# Nanobody substitutions against an archaeal EVE domain

This site asks a binder to bury a surface that water solvates well. The target, an EVE domain-containing protein from unclassified Candidatus Bathyarchaeota, presents helices rich in acids and amides, with aromatic and aliphatic groups scattered among them. A binder has to cover the nonpolar parts without stranding the polar ones. Every structure and binding effect described here is computed, not measured.

Target sequence: MFPAGYILRIKHREWVQQVFDSMSYYTSIYRKWATGQIIIFAHKTDKGDSFIGFGIIGTTREFADLSEEEKRLCEQHGWKTAIDLTFMKKFSKPLPVKETFLAETLRRGKFLHGLALDDSQIRELLSQAGE

Starting nanobody (VHH): QVQLVESGGGVVQAGGSLRLSCAASGSIFIINSMAWYRQAPGNVRRLVAAIYVLRGRLNYEDSVRGRFTISRDNAENTVSLQMNSLKPEDTAIYYCNVVYWEPDDDDLHESWGQGTQVTVSS

Computed backbone of the complex, before any changes:
């Protein structure tokens, strides 16, 4: 049984551009990533952690299958897996995490990273973000 | 920092071809993207074509798809734009753009070329 998706954080503002440009997310965390799962991306704003967009997992690639540029980047950051997305969309307006059902469980920053979500949770977040 | 050297602009009749080239040099660890933008009189600068290097994705503005081809020479960090079947509407200043990381730096940096004029006469 797999979750419907996960929350993944993008730490630096500049990396938001990389993720949406390449449609790949690099990570060191282990999950049973599966085609069709939804990733909801979080990024810290002046209003705290906010959901800024989502994507749909196509496939994953392990370190040995990465391009030379990807390997160098991943070595610098300790990453070992690329999550390749087949679709991505930024929300027109960031959705602060504190305005969602996750407000009560929210710890600032790192608590959300890698959090598994079921189908109803994903539908709720996407609906609230206007998707 | 990265310096960009552009070449290949000029004047051409409609239906003709031009090839733009841009060589990037400087302190580069990883290139995120190499791209061409253009700005026609009275308009904002708009993306024409891009290579997103980490995954090798290509992206084209709809109006140039099938007519323009962006390509990259890995050995020389050079990006080129082959422009075929040119139309008067393609008249613009074309700018090379490179987004990259420097060594030991999490920040992305951006460099722009000086721009090269492409004029397509009817």
């Amino acid at each position: 049984m797999f979750p419907a998706g996960y929350i993944l954080r993008i730490k630096h503002r500049e990396w938001v551009q990389q993720v949406f440009d390449s449609m790949s997310y690099y990570t060191s965390i282990y999950r049973k990533w599966a085609t069709g799962q939804i990733i909801i991306f979080a990024h810290k704003t002046d209003k705290g952690d906010s959901f800024i967009g989502f994507g749909i997992i196509g496939t994953t690639r392990e370190f040995a299958d990465l391009s030379e540029e990807e390997k160098r980047l991943c070595e610098q950051h300790g990453w070992k897996t690329a999550i390749d997305l087949t679709f991505m969309k930024k929300f027109s307006k960031p959705l602060p995490v504190k305005e969602t059902f996750l407000a009560e469980t929210l710890r600032r920053g790192k608590f959300l990273h890698g959090l598994a979500l079921d189908d109803s949770q994903i539908r709720e977040l996407l609906s609230q973000a206007g998707e | 920092q990265v310096q960009l050297v552009e070449s290949g602009g000029g004047v051409v009749q409609a239906g003709g071809s031009l090839r733009l080239s841009c060589a990037a040099s400087g302190s580069i660890f990883i290139i995120n993207s190499m791209a061409w933008y253009r700005q026609a009189p009275g308009n904002v600068r708009r993306l024409v074509a891009a290579i997103y290097v980490l995954r090798g994705r290509l992206n084209y503005e709809d109006s140039v798809r099938g007519r323009f081809t962006i390509s990259r020479d890995n050995a020389e960090n050079t990006v080129s734009l082959q422009m075929n079947s040119l139309k008067p509407e393609d008249t613009a200043i074309y700018y090379c753009n490179v987004v990259y990381w420097e060594p030991d730096d999490d920040d992305l940096h951006e460099s722009w070329g000086q721009g090269t004029q492409v004029t397509v006469s009817s």

Residues are numbered sequentially along each chain, not by an antibody scheme. Substitutions are always in the binder, and each variant is built on and compared with the current lead, initially the starting design.

## 1. L108G

The complex bearing L108G is predicted to be much looser than that of the current lead. In CDR3, L108 rests against E14 and Q17 on a target helix, and the glycine variant cannot be placed reliably on the target. Glycine removes that nonpolar cover and makes the loop more flexible, either of which could be costly. Leucine stays.

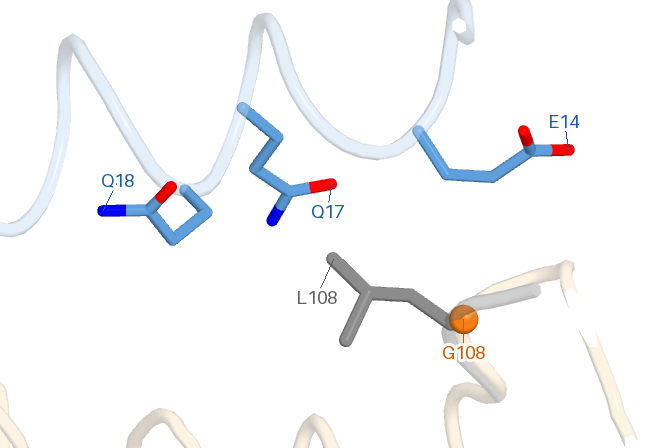
L108G laid onto the earlier design's pose beside target E14, Q17 and Q18, with the old side chain gray, the new one orange and target residues blue. Here and below, any dashes link polar atoms that lie close in one sampled model; the text follows the consensus of the predictions, so the two can differ.

## 2. I30S + D107Q

According to the prediction, I30S + D107Q makes the binder far worse at holding the target. I30 in CDR1 lies against target E69 and R72, while D107 in CDR3 sits near the like charge of target E14. The variant has no dependable binding geometry. Lost isoleucine packing may outweigh any relief of repulsion, but the two effects cannot be separated. Neither substitution is kept.

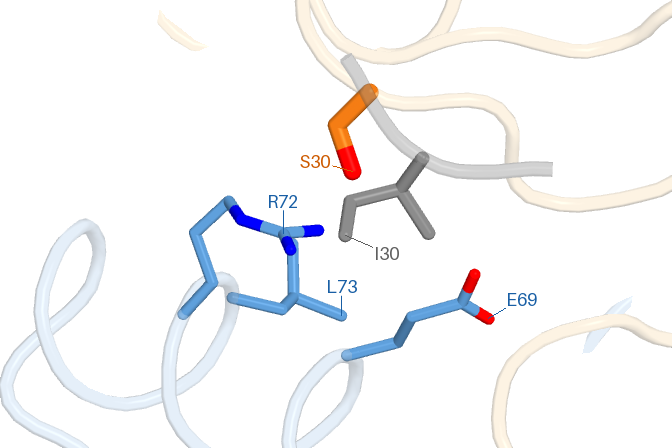
I30S with target E69, R72 and L73.

## 3. F29Y + N32R

Following F29Y + N32R, the target is expected to be bound much more weakly. Both positions are in CDR1. F29 leans on target R72 and Q76 and makes a backbone hydrogen bond with that arginine, while N32 hydrogen-bonds to target D21. An arginine might pair with D21, yet no convincing complex emerges. Its length or tyrosine's added hydroxyl could be responsible, and both are dropped.

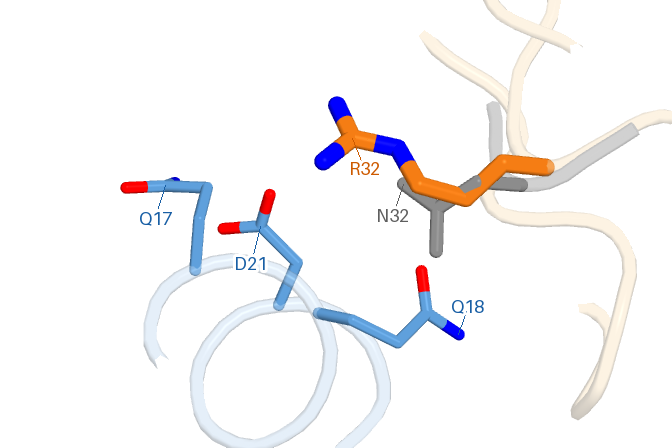
N32R with target Q17, Q18 and D21.

## 4. D107W

The D107W mutant looks like a step backward in predicted binding. It removes the acid near target E14, but leaves the binder's placement uncertain. Relieving that repulsion is apparently not enough: aspartate may help shape CDR3, or the indole may not fit. The lead is unchanged.

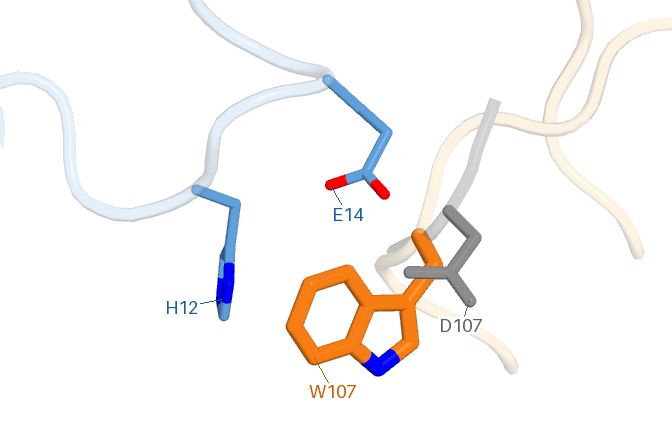
D107W with target H12 and E14.

## 5. V99W

For the V99W variant, the computed strength of binding grows greatly. V99 in CDR3 only grazes target Q17, whereas tryptophan settles against target E14 and Q18. Its broad ring probably fills space that valine leaves open.

The surroundings shift too. Binder N32 trades its hydrogen bond with target D21 for one with Q18, which binder S33 also engages. Binder Y52 picks up target S22, and binder L54 leaves target Q18 and L73. This variant becomes the current lead.

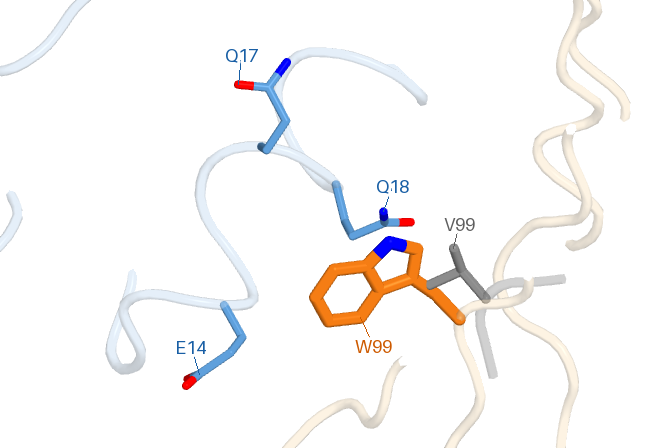
V99W with target E14, Q17 and Q18.

## 6. P103K

P103K is classified as affinity-enhancing in the prediction. Proline and lysine at this CDR3 position both merely brush target Q76, so local contacts do not explain the gain. Elsewhere, the binder's framework R72 regains a salt bridge with target E69 seen in the starting design. A freer backbone or extra positive charge near an acidic surface may contribute. P103K joins V99W in the lead.

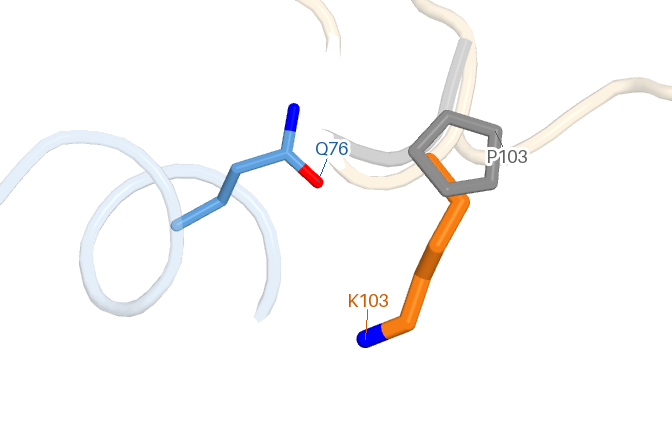
P103K with target Q76.

## 7. L54R

With L54R, the modelled complex is likely far looser than with the current lead. L54 in CDR2 nestles against target Y26, E69 and E70. Arginine touches Y26, E70 and L73 but forms no salt bridge with the glutamates, and neighboring binder R55 loses its packing against target M23. The charge seems to be confined without compensation, so leucine is retained.

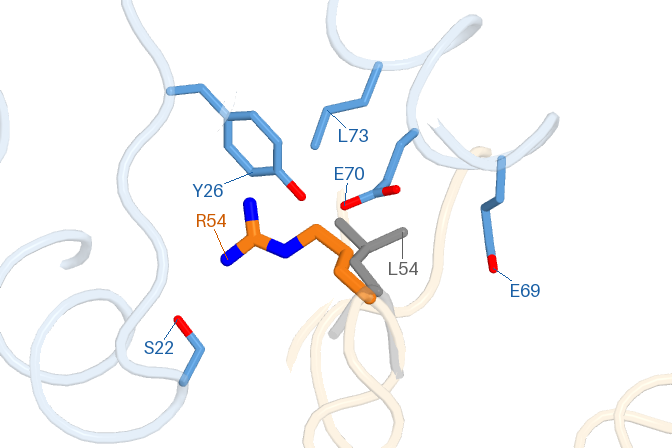
L54R with target S22, Y26, E69, E70 and L73.

## 8. E102R + D105E

The prediction has E102R + D105E making the binder better at holding the target. Both CDR3 positions make backbone hydrogen bonds with target Q76 before and after, so the contacts offer no explanation. Replacing an acid with a base may suit this acidic site, but neither substitution can be credited alone. Both enter the lead, alongside V99W and P103K.

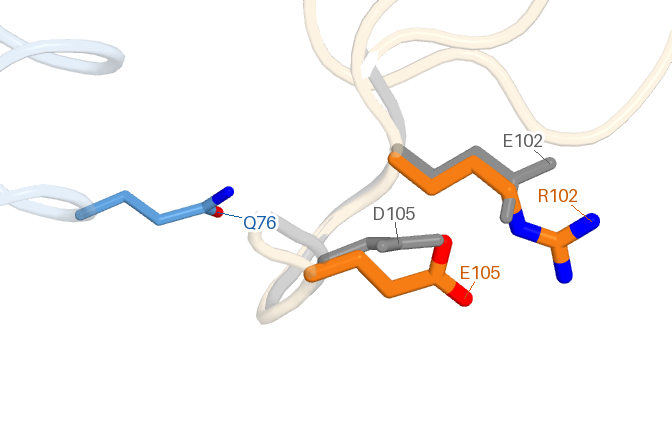
E102R + D105E with target Q76.

## 9. L54E

After L54E, the target is predicted to be bound far less well. Glutamate puts a negative charge where leucine meets target Y26, E69 and E70, and the variant finds no credible docked position. Repulsion is plausible, but since arginine also fares badly, the broader inference is that this spot prefers an uncharged, nonpolar side chain. The substitution is discarded.

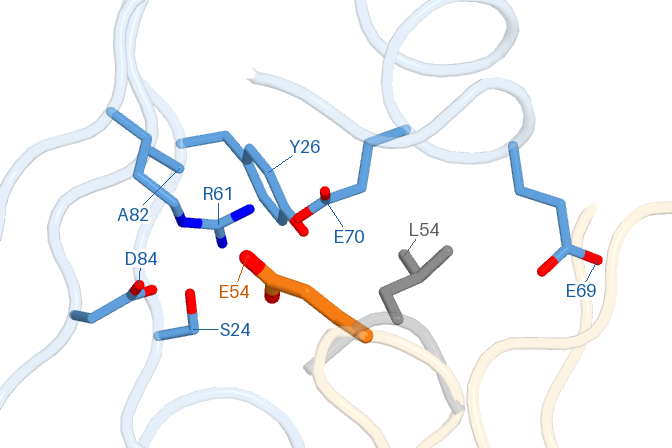
L54E laid onto the earlier design's pose, with target Y26, E69, E70 and D84 among the residues drawn.

## 10. N32L

The N32L mutant looks like a large setback for computed affinity. In the current lead, N32 hydrogen-bonds to target Q18. Leucine is similar in size but cannot make that bond, and no trustworthy complex is obtained. Together with the earlier arginine variant, this suggests a need for a compact polar group. Asparagine remains.

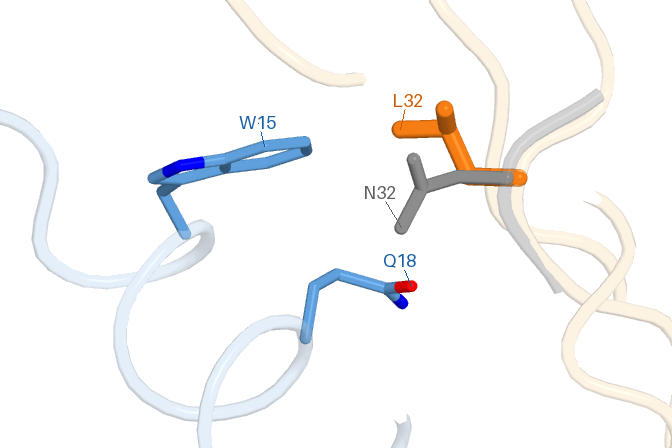
N32L with target W15 and Q18.

## 11. L54R + D104N

For L54R + D104N, predicted binding strength shrinks sharply. R54 again exchanges leucine's contact with target E69 for one with L73, and binder R55 again stops packing against target M23. In CDR3, N104 keeps the backbone hydrogen bond that aspartate makes with target Q76. The resemblance to L54R alone points to the arginine as the likely cause. Neither is carried forward.

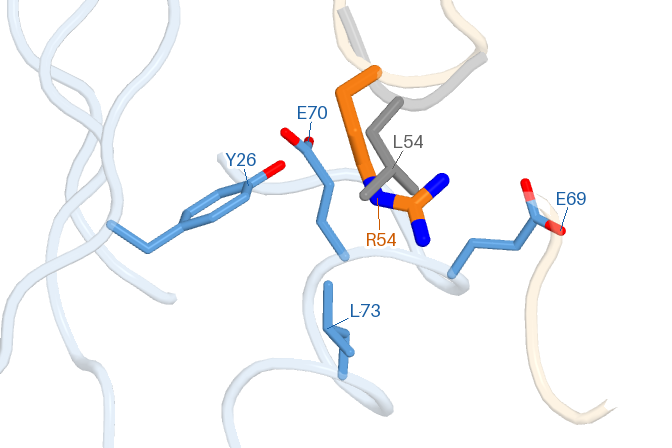
L54R, from the variant with D104N, beside target Y26, E69, E70 and L73.

## 12. L54R + R102L

L54R + R102L falls in the predicted affinity-reducing class. This time R54 leaves leucine's site, hydrogen-bonds to the backbone of target S22 and M23, contacts S24 and forms a salt bridge with D84. Binder R55 loses its hold on target M23 and its packing against D84, and ends up near the like charge of target R61. Binder I30 and V53 gain contacts with target L73 and E69, respectively, while L102 preserves the backbone bond to target Q76.

The new arginine seems to gain its partners at its neighbor's expense, though the share due to R102L is unknown. The lead stands.

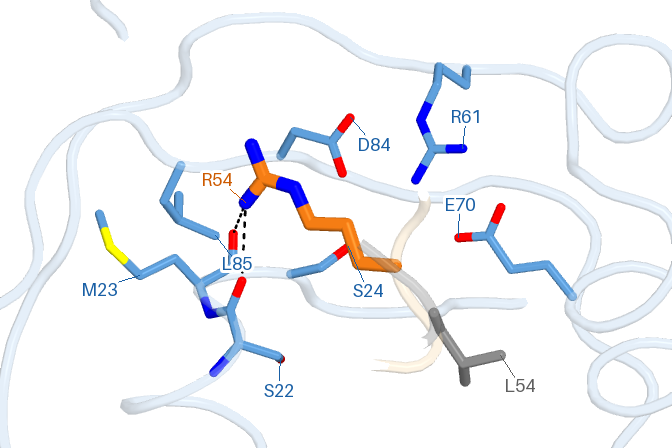
L54R, from the variant with R102L, beside target S22, M23, S24, R61 and D84.

## 13. R57K

The modelled complex bearing R57K is likely about as tight as that of the current lead. Like arginine, lysine at this CDR2 position hydrogen-bonds to the backbone of target D21 and lies along S22 and M23. Binder R55 adds a hydrogen bond to the backbone of target S22, without evident benefit. Either long, basic side chain appears to serve, and arginine is kept.

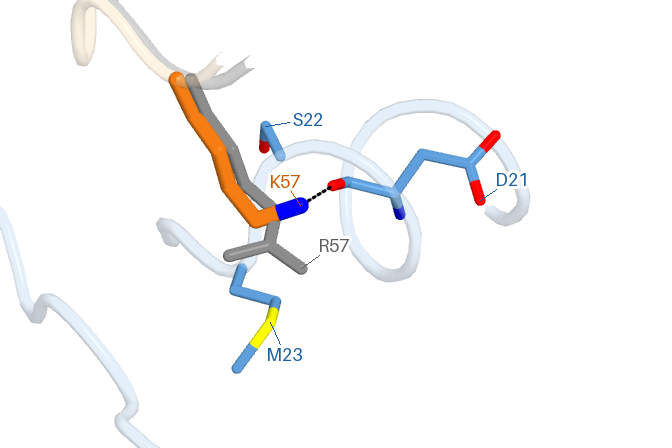
R57K with target D21, S22 and M23.

## 14. W99V

According to the prediction, reverting with W99V makes the binder worse at holding the target. The ring's packing against target E14 and Q18 gives way to a glancing contact with Q18. This supports the idea that bulk here still matters after the later CDR3 substitutions. Tryptophan stays.

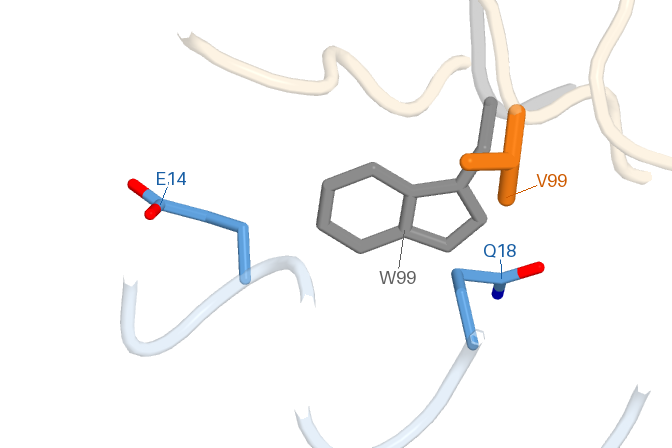
W99V with target E14 and Q18.

## 15. E105T

Following E105T, the target is expected to be bound about as well as before. The backbone hydrogen bond with target Q76 survives, and binder D106 gains contact with target W15 and a hydrogen bond to H77, to no net effect. Position 105 apparently does not need an acid. The lead keeps glutamate.

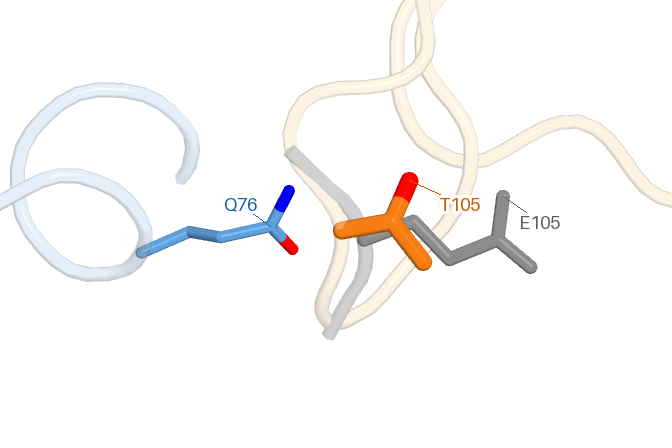
E105T with target Q76.

## What the target wants from a binder

The best design overall carries V99W + E102R + P103K + D105E. It is predicted to bind far better than the start, with a confidently modelled interface.

Final sequence: QVQLVESGGGVVQAGGSLRLSCAASGSIFIINSMAWYRQAPGNVRRLVAAIYVLRGRLNYEDSVRGRFTISRDNAENTVSLQMNSLKPEDTAIYYCNVWYWRKDEDDLHESWGQGTQVTVSS

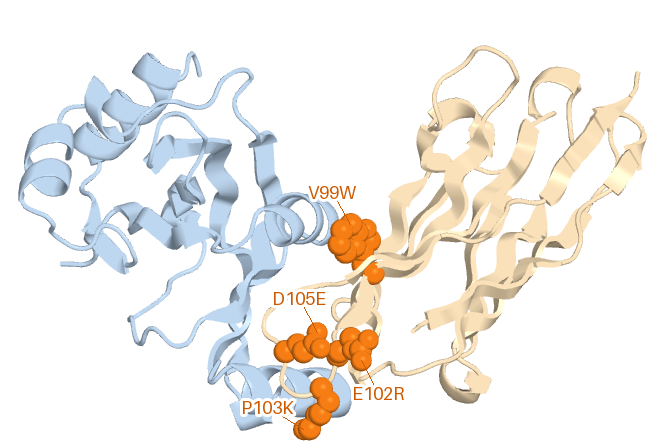
The whole final complex, with the target pale blue, the binder pale orange and side chains that differ from the start as orange spheres.

The predictions favor bulky nonpolar cover over target E14 and Q18, supplied by binder W99 and L108, with a small polar N32 hydrogen-bonding to Q18 alongside S33. In CDR2 they favor leucine at 54, against target Y26, E69 and E70, and accept either arginine or lysine at 57. They also favor lysine over proline at 103 and the R102 and E105 pair, although this stretch holds target Q76 mainly through backbone hydrogen bonds.

Other modelled contacts are not tested individually. Binder W101 sits among target W15, L73, H77 and W79, binder R55 bonds to the backbone of target M23 and L85, and binder F29 and I30 cover the helix bearing target R72. Binder R72 and D106 form salt bridges with target E69 and K11, respectively.

The predictions argue against a charge of either sign at 54, leucine at 32, glycine at 108, valine at 99 and tryptophan at 107. A nearby acid on the target is not, by itself, a reason to install arginine.